# Designing a nanobody against an Arm DNA-binding domain-containing protein

The target is an Arm DNA-binding domain-containing protein from Pseudomonadota: MLTNLALKALKPEPKPYKKSDGGGLFILVEANGSKLWRFTYRHKGKQKLLSGGRFPQVSLVEARAWREMMKHQLALGLDPSEERRKEAEATSVGEGSSFEDVAREWLEARMLS

The starting nanobody, numbered sequentially along its chain: QVQLQESGGGLVQAGGSLRLSCAASGRTYTLFSMGWFRQAPGKEREFVAAIKIYDDSTNYADSVKGRFTISRDNAKNTVYLQMNSLKPEDTAVYYCAASTRPNSYFRPNYWGQGTQVTVSS

Predicted structure:
């Protein structure tokens, strides 16, 4: 679907846009040039969205593995968004960008509904 | 949400070996990576090794490459650090660490309490 070459060639545009890798995984290209991994899925009839970090810090291979982990949680009957939210609240310190990622997910989820 | 318990630290002669273990419990299905950090007296905590749960790929600090090996037992959510050819400079408290996000093993969000490793000359 995506390749490393294609990912590197993506350029910012006036409006954010996305490119799919299939299976709910896509890269979001923001107007400022940030390339952000996202995973979207449905759970109990609701559309949900997770943040998976930034390209190229998170490689295409790592993002695909992350998608498979999220799908595994879904197969266990768990909601990956709720698991991450509970964890971020429980670990208020430590991971430098974790809180921002959770907050962005909440904002994006509201915009979709 | 995830608890990490280290074991296997102790006193060893230079050139010797030790094997550290770290068992994860709780919401272990949220873990993307596990690994080890260490902190010597008067120094900052530094990365030692990590293993990614999804494919067992590994990363090592340059100072331990070729001497230390990280591995895991996926059935028990346990990681191991085999430390060979130990040097006095390896003396530190070793912390198990875990992360729930991709490519964030340098910034784990769960820590163990640490286990002392002392290498005598």
């Amino acid at each position: 679907m995506l390749t490393n070459l294609a990912l590197k060639a993506l350029k910012p545009e006036p409006k954010p846009y996305k490119k799919s890798d299939g299976g709910g995984l896509f890269i979001l290209v923001e107007a400022n040039g940030s390339k952000l991994w996202r995973f979207t899925y449905r759970h109990k009839g609701k559309q949900k969205l997770l943040s998976g970090g930034r390209f190229p810090q998170v490689s295409l291979v790592e993002a695909r593995a992350w998608r498979e982990m999220m799908k595994h949680q879904l197969a266990l009957g768990l909601d990956p968004s709720e698991e991450r939210r509970k964890e971020a609240e429980a670990t208020s310190v430590g991971e430098g960008s974790s809180f921002e990622d959770v907050a962005r997910e909440w904002l994006e989820a509201r915009m979709l509904s | 949400q995830v608890q990490l318990q280290e074991s296997g630290g102790g006193l060893v002669q230079a050139g010797g070996s030790l094997r550290l273990s770290c068992a994860a419990s709780g919401r272990t299905y949220t873990l993307f990576s596990m690994g080890w950090f260490r902190q010597a007296p008067g120094k900052e905590r530094e990365f030692v090794a990590a293993i990614k749960i999804y494919d067992d790929s590994t990363n090592y600090a340059d100072s331990v490459k070729g001497r230390f090996t990280i591995s895991r037992d996926n059935a028990k959510n346990t990681v191991y650090l085999q430390m060979n050819s130990l040097k006095p400079e390896d003396t530190a408290v070793y912390y198990c660490a875990a992360s729930t996000r991709p490519n964030s093993y340098f910034r784990p969000n769960y820590w163990g309490q640490g286990t002392q490793v002392t290498v005598s000359s």

All structures and changes in binding described here are computed, not measured.

1. Would you expect Tyr54 to Ile in CDR2, with Thr100 to Gly in CDR3, to help this binder engage the target? No, the pair is predicted to hinder engagement. Both replacements remove a hydroxyl, but neither version of the binder settles into a reliable pose, so contacts cannot explain the result. The starting design remains the current lead.

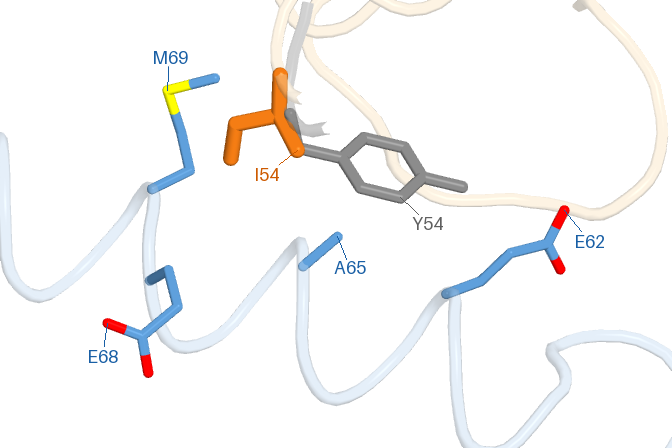
Tyr54 to Ile near target Glu62, Ala65, Glu68 and Met69, with the old side chain gray, the new one orange and target residues blue. Here and below, any dashes link polar atoms that lie close in one sampled model; the discussion ignores those that don't recur across predictions.

2. Is binding preserved, improved, or reduced following Tyr29 to Arg in CDR1 and Pro102 to Gly in CDR3? Reduced, by prediction. An aromatic ring gives way to a positive charge, and a rigid residue to a flexible one. The pose is still uncertain, leaving the cause open.

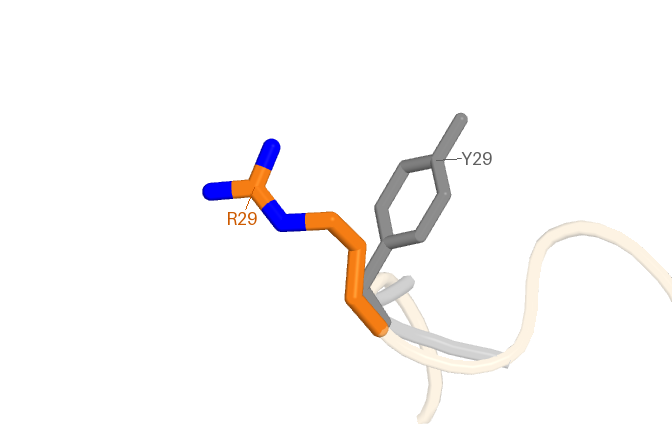
Tyr29 to Arg, with the old binder laid onto the new pose and no target residue close enough to draw.

3. Is binding gained or reduced with Arg107 to Ser in CDR3? The model shows a large gain. A well-defined pose emerges, although the serine makes no consistent contact with the target. The benefit may therefore come from removing a long, charged side chain that interferes with docking or with the loop's shape. This design becomes the current lead.

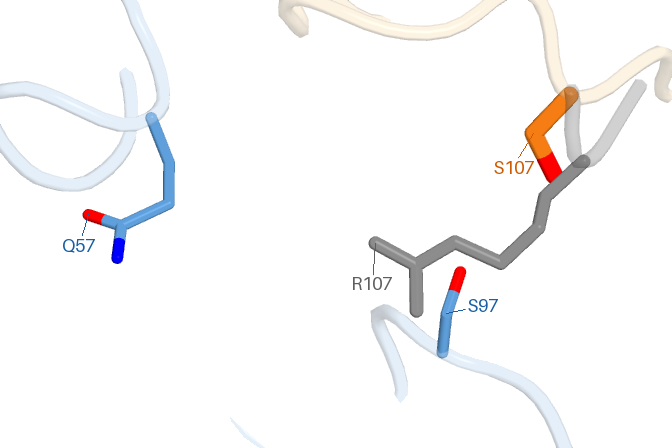
Arg107 to Ser, with target Gln57 and Ser97.

4. Say we engineered Tyr110 to Arg into CDR3. Gain, loss, or no real change in binding? A predicted loss. The tyrosine lies against target Glu87 and hydrogen bonds to it. Arginine forms a salt bridge there, plus hydrogen bonds to the Glu87 backbone and target Thr91, but gives up the ring's packing. Other contacts rearrange, and binder Tyr29 loses its backbone hydrogen bond to target Gln73. Complementary charge seems a poor substitute for the tyrosine's fit.

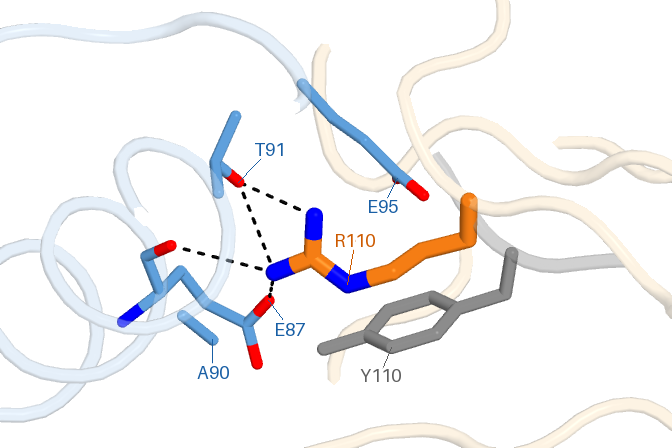
Tyr110 to Arg, with target Glu87, Ala90, Thr91 and Glu95.

5. Should Leu31 to Val in CDR1 help the binder engage the target? No, it is expected to hinder engagement. Either side chain only grazes target Met69. The pose shifts, and binder Thr100 and Asn109 gain hydrogen bonds to target Glu87. The shorter, branched valine may seat CDR1 differently, but the contacts give no clear reason for the decline.

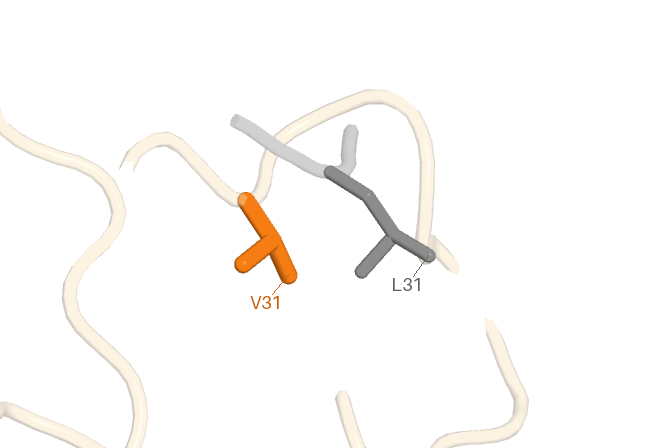
Leu31 to Val, with no target residue close enough to draw.

6. Is binding preserved, improved, or reduced following Tyr54 to Ser in CDR2 and Asn103 to Ala in CDR3? Greatly reduced in the model, which no longer finds a reliable pose. Tyr54 covers target Ala65, Glu68, Met69 and His72 along a helix and hydrogen bonds to the histidine, whereas Asn103 only brushes target Gln57, Val58 and Glu62. Serine is too short to span the tyrosine's patch, making it the likelier cause, though the pair cannot be separated.

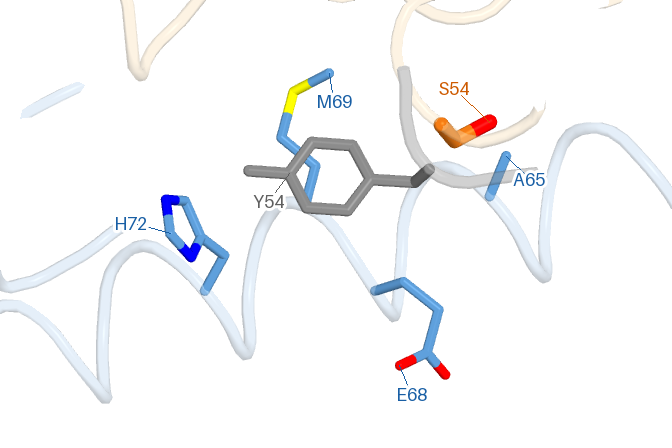
Tyr54 to Ser, with target Ala65, Glu68, Met69 and His72.

7. Is binding gained or reduced with Thr100 to Ala in CDR3? It is predicted to fall sharply. Threonine rests against target Glu87, and with alanine the pose becomes uncertain. Its branched, polar side chain may both fill this spot and brace the loop, which would also fit the decline in the design containing Gly100.

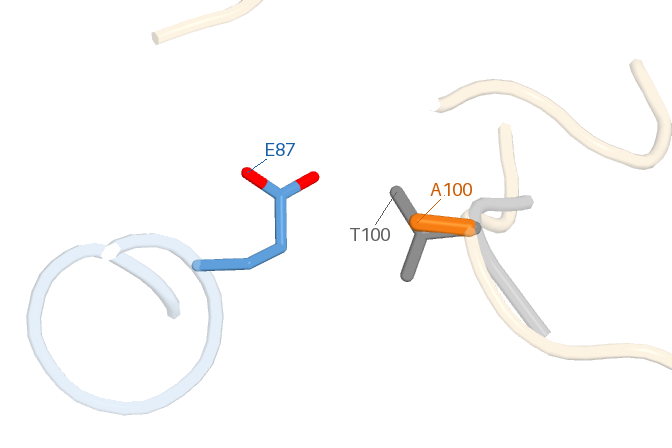
Thr100 to Ala, with target Glu87.

8. Say we engineered Arg101 to Trp into CDR3. Gain, loss, or no real change? A large computed loss. The arginine forms a salt bridge with target Asp101; tryptophan cannot, and leans on target Arg84 instead. Binder Phe32 also loses its packing with target Trp66, Tyr54 its packing with target Glu68, and Tyr29 its hydrogen bond to target Gln73. The charge pair may help hold the wider interface in register.

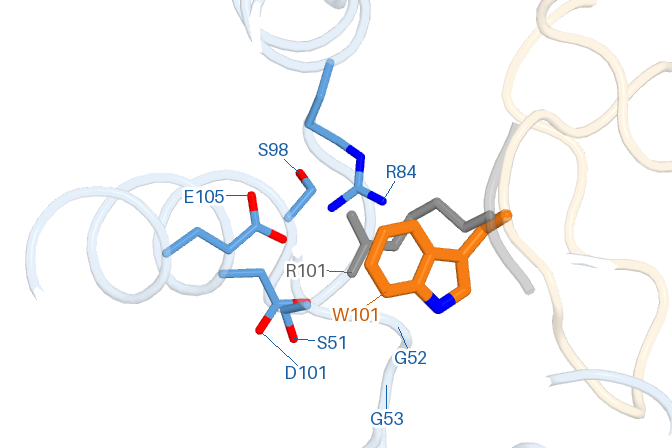
Arg101 to Trp, with target residues including Arg84, Ser98, Asp101 and Glu105.

9. Would you expect Tyr105 to Phe in CDR3 to help engagement? No, the prediction is that it hinders it. Only a hydroxyl is removed, and neither residue keeps contact with the target. The contacts do not explain this outcome, though the position may suit a more polar side chain.

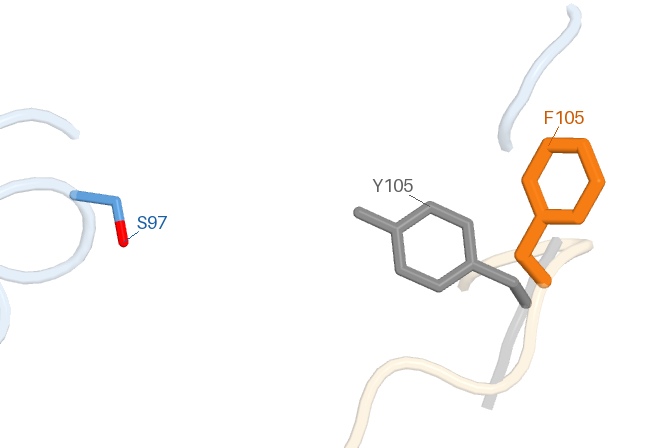
Tyr105 to Phe, with target Ser97.

10. Is binding preserved, improved, or reduced following Tyr54 to Asn in CDR2 and Ser107 to Gly in CDR3? Predicted binding is much reduced, and the pose is no longer dependable. Asparagine can hydrogen bond, but lacks the ring that spreads across target Ala65, Glu68, Met69 and His72. Ser107 has no lasting target contact to lose, although glycine could loosen CDR3 and contribute too.

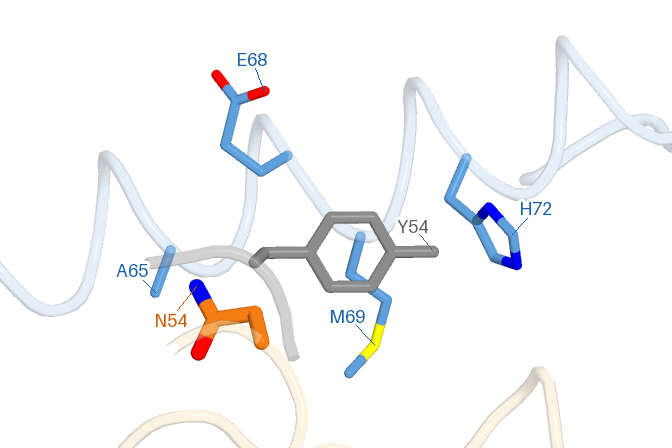
Tyr54 to Asn, with target Ala65, Glu68, Met69 and His72.

11. Is binding gained or reduced with Phe32 to Glu in CDR1 and Tyr105 to Trp in CDR3? Strongly reduced, according to the model. Phe32 nestles among target Glu62, Ala65, Trp66 and Met69, while glutamate only skims Met69. The pose moves, and binder Pro102 loses its packing with target Trp66. A negative charge probably suits this largely nonpolar patch poorly, especially beside target Glu62. Trp105 makes no regular target contact, and its share is unknown.

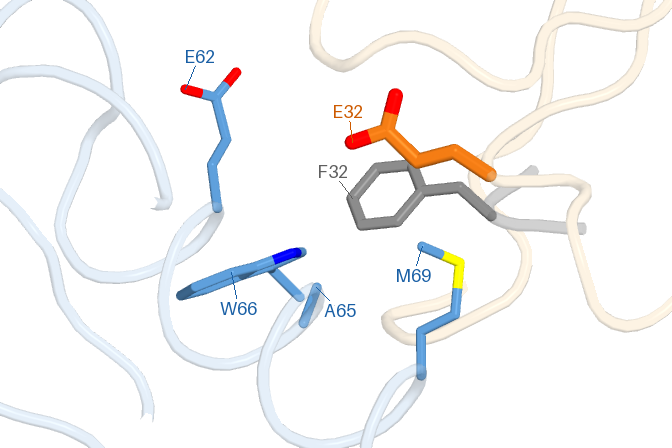
Phe32 to Glu, with target Glu62, Ala65, Trp66 and Met69.

12. Say we engineered Thr30 to Asn into CDR1 and Tyr105 to Asn into CDR3. Gain, loss, or no real change? A modelled loss. Thr30 lightly touches target Met69, Gln73 and Glu87; Asn30 hydrogen bonds to Gln73, while Asn105 stays out of contact. The pose shifts, however, and binder Arg27 loses its salt bridge to target Glu87 and its hydrogen bond to the target Glu83 backbone, ending up near the like-charged target Lys86. That disruption may outweigh the new bond.

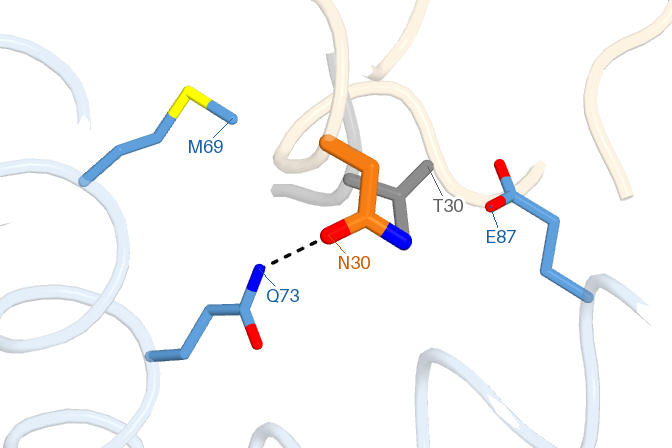
Thr30 to Asn, with target Met69, Gln73 and Glu87.

13. Should Arg101 to Ile and Asn103 to Tyr, both in CDR3, help engagement? No, they are predicted to hinder it severely. Tyr103 settles against target Val58, but isoleucine forfeits the salt bridge to target Asp101, and binder Phe32 loses its packing with target Trp66 and Met69. This echoes Arg101 to Trp, although the bulkier residue at 103 may also matter.

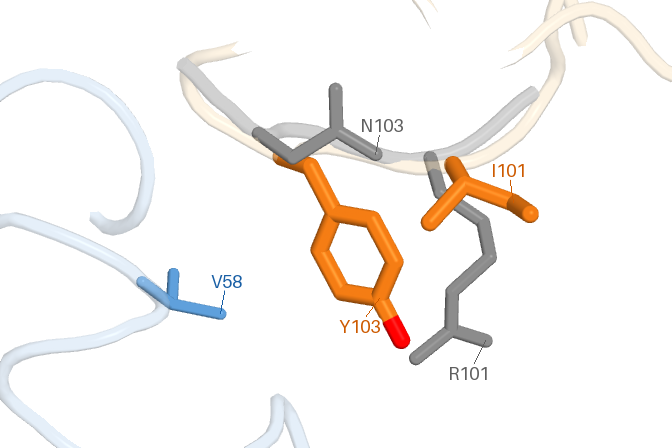
Asn103 to Tyr and Arg101 to Ile, with target Val58 and the old binder laid onto the new pose.

14. Is binding preserved, improved, or reduced following Thr30 to Arg in CDR1 and Ser107 to Arg in CDR3? Heavily reduced, by prediction. Arg30 gains a salt bridge to target Glu87, but binder Arg27 loses its own, along with its hydrogen bond to the target Glu83 backbone. The arginines may be competing for one partner. Restored Arg107 just reaches target Glu95, and undoes the replacement that helped in design 3.

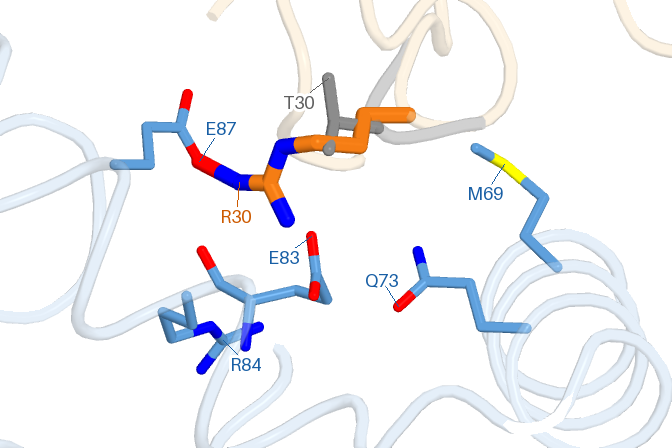
Thr30 to Arg, with target Met69, Gln73, Glu83, Arg84 and Glu87.

15. Is binding gained or reduced with Leu31 to Met in CDR1 and Tyr110 to His in CDR3? The computed result is a steep reduction. Methionine, like leucine, only grazes target Met69. Histidine keeps a hydrogen bond to target Glu87 but not the packing, and binder Tyr29 loses contacts with target Gln73 and Leu76. As with Arg110, polar bonding alone seems insufficient, though Met31 may share responsibility.

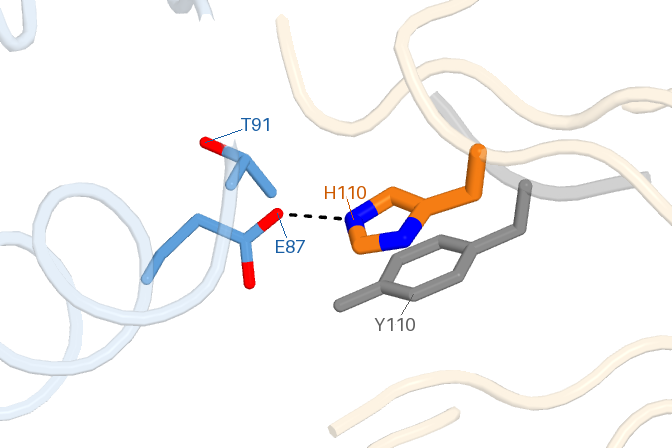
Tyr110 to His, with target Glu87 and Thr91.

16. Say we engineered Arg101 to Asp and Asn103 to Gly into CDR3. Gain, loss, or no real change? A large predicted loss, with no trustworthy pose. Reversing the charge at binder position 101 would turn attraction to target Asp101 into repulsion. Glycine removes a side chain with only glancing contacts, and its effect cannot be isolated here.

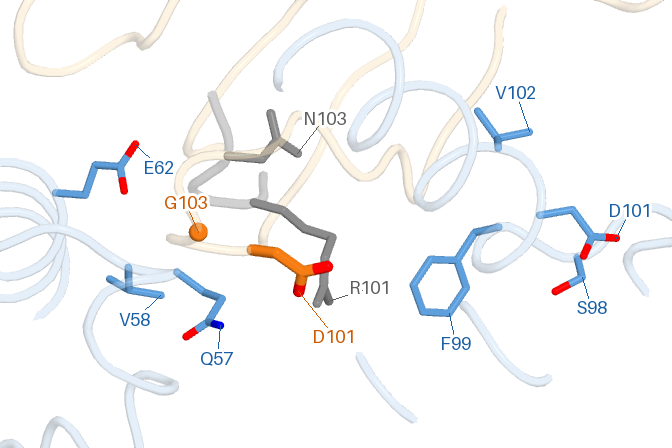
Arg101 to Asp and Asn103 to Gly, with target residues including Gln57, Val58, Glu62 and Asp101.

17. Would you expect Ser57 to Gly in CDR2, with Tyr105 to Asp in CDR3, to help engagement? Yes, the model says it should. Neither position holds a target contact before or after, so the interface offers no direct explanation. Loop shape or overall charge could be involved, and neither replacement can be credited alone. Both are carried into the current lead.

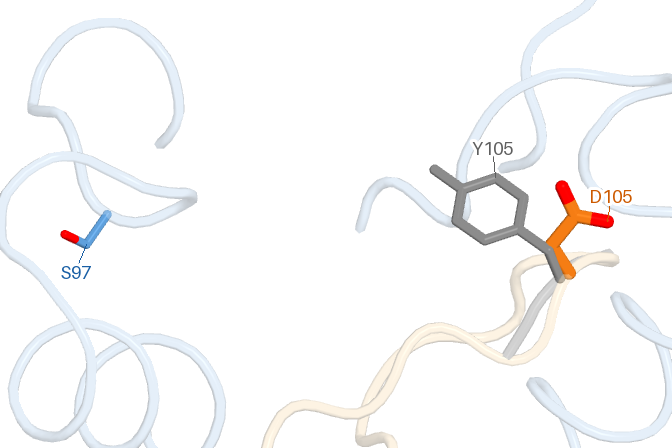
Tyr105 to Asp, with target Ser97.

18. Is binding preserved, improved, or reduced following Leu31 to Val in CDR1, now in this background? Preserved, as far as the prediction shows. The faint contact with target Met69 persists; binder Asn109 gains a hydrogen bond to target Glu87, while binder Pro102 loses its packing with target Val58. Comparison with design 5 suggests that this replacement's cost depends on the rest of the binder. The current lead keeps leucine.

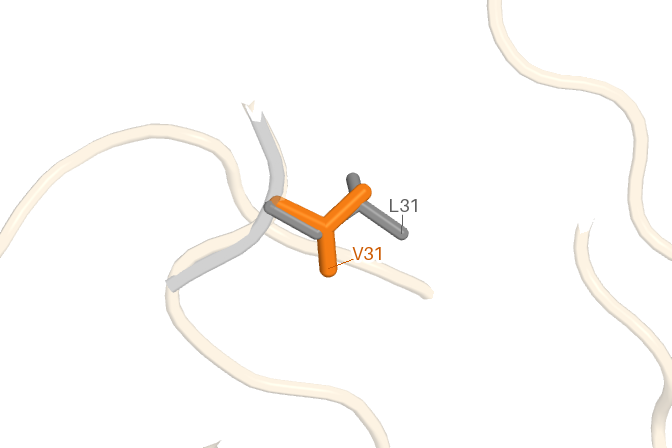
Leu31 to Val, with no target residue near enough to be shown.

19. Is binding gained or reduced with Lys52 to Ile in CDR2 and Asn103 to Gly in CDR3? A gain is predicted. Lys52 lies against target Glu62 and forms a salt bridge with it, whereas isoleucine only brushes Glu62 and target Ala65. The backbone of Gly103 now hydrogen bonds to Glu62, while binder Ser104 loses its bond to that residue. Glycine may let the loop present its backbone to the carboxylate, making the lysine dispensable, but the separate contributions are unknown. Both replacements are kept.

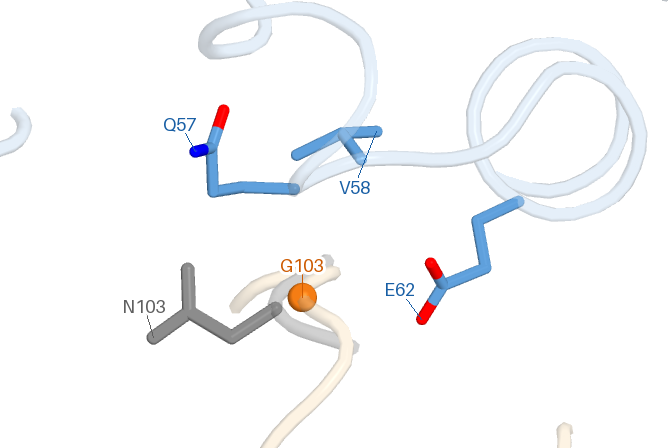
Asn103 to Gly, with target Gln57, Val58 and Glu62 and the old binder laid onto the new pose.

Design 19 is the best overall, with a confidently modelled interface and far better predicted binding than the start. It carries Lys52 to Ile, Ser57 to Gly, Asn103 to Gly, Tyr105 to Asp and Arg107 to Ser: QVQLQESGGGLVQAGGSLRLSCAASGRTYTLFSMGWFRQAPGKEREFVAAIIIYDDGTNYADSVKGRFTISRDNAKNTVYLQMNSLKPEDTAVYYCAASTRPGSDFSPNYWGQGTQVTVSS

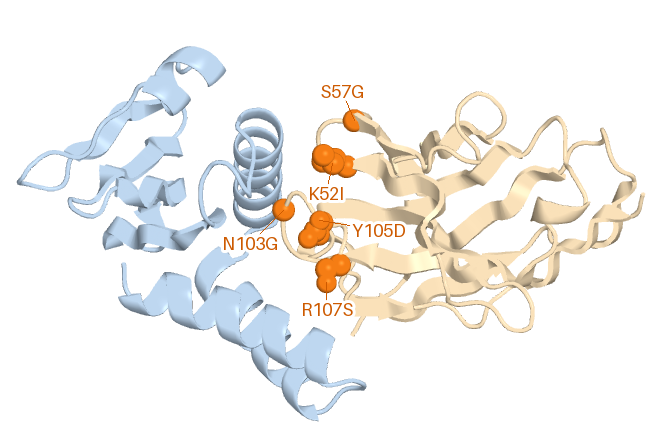
The final complex, with the target pale blue, the binder pale orange and side chains that differ from the start as orange spheres.

The predictions favor a binder that lays aromatic rings along the target's helices. Binder Phe32 covers target Glu62, Ala65, Trp66 and Met69; Tyr54 extends that coverage to target Glu68 and His72; and Tyr29 meets target Gln73, Leu76, Leu78 and Glu83. Around target Glu87, they favor Arg27 for salt bridges to it and Glu83, Thr100 for a close fit, and Tyr110 for packing combined with a hydrogen bond. In CDR3, Pro102 rests against target Val58 and Trp66, while the backbones of Gly103 and Ser104 bond to target Glu62 and Gln57, respectively. The models also favor arginine at binder position 101, which pairs with target Asp101 in earlier leads, and serine at 107.

They argue against arginine at binder position 107, a small side chain at 54, a negative charge at 32, trimming Thr100 or replacing Arg101. New polar contacts are not favored when they cost the packing of Tyr110 or the bonds of Arg27.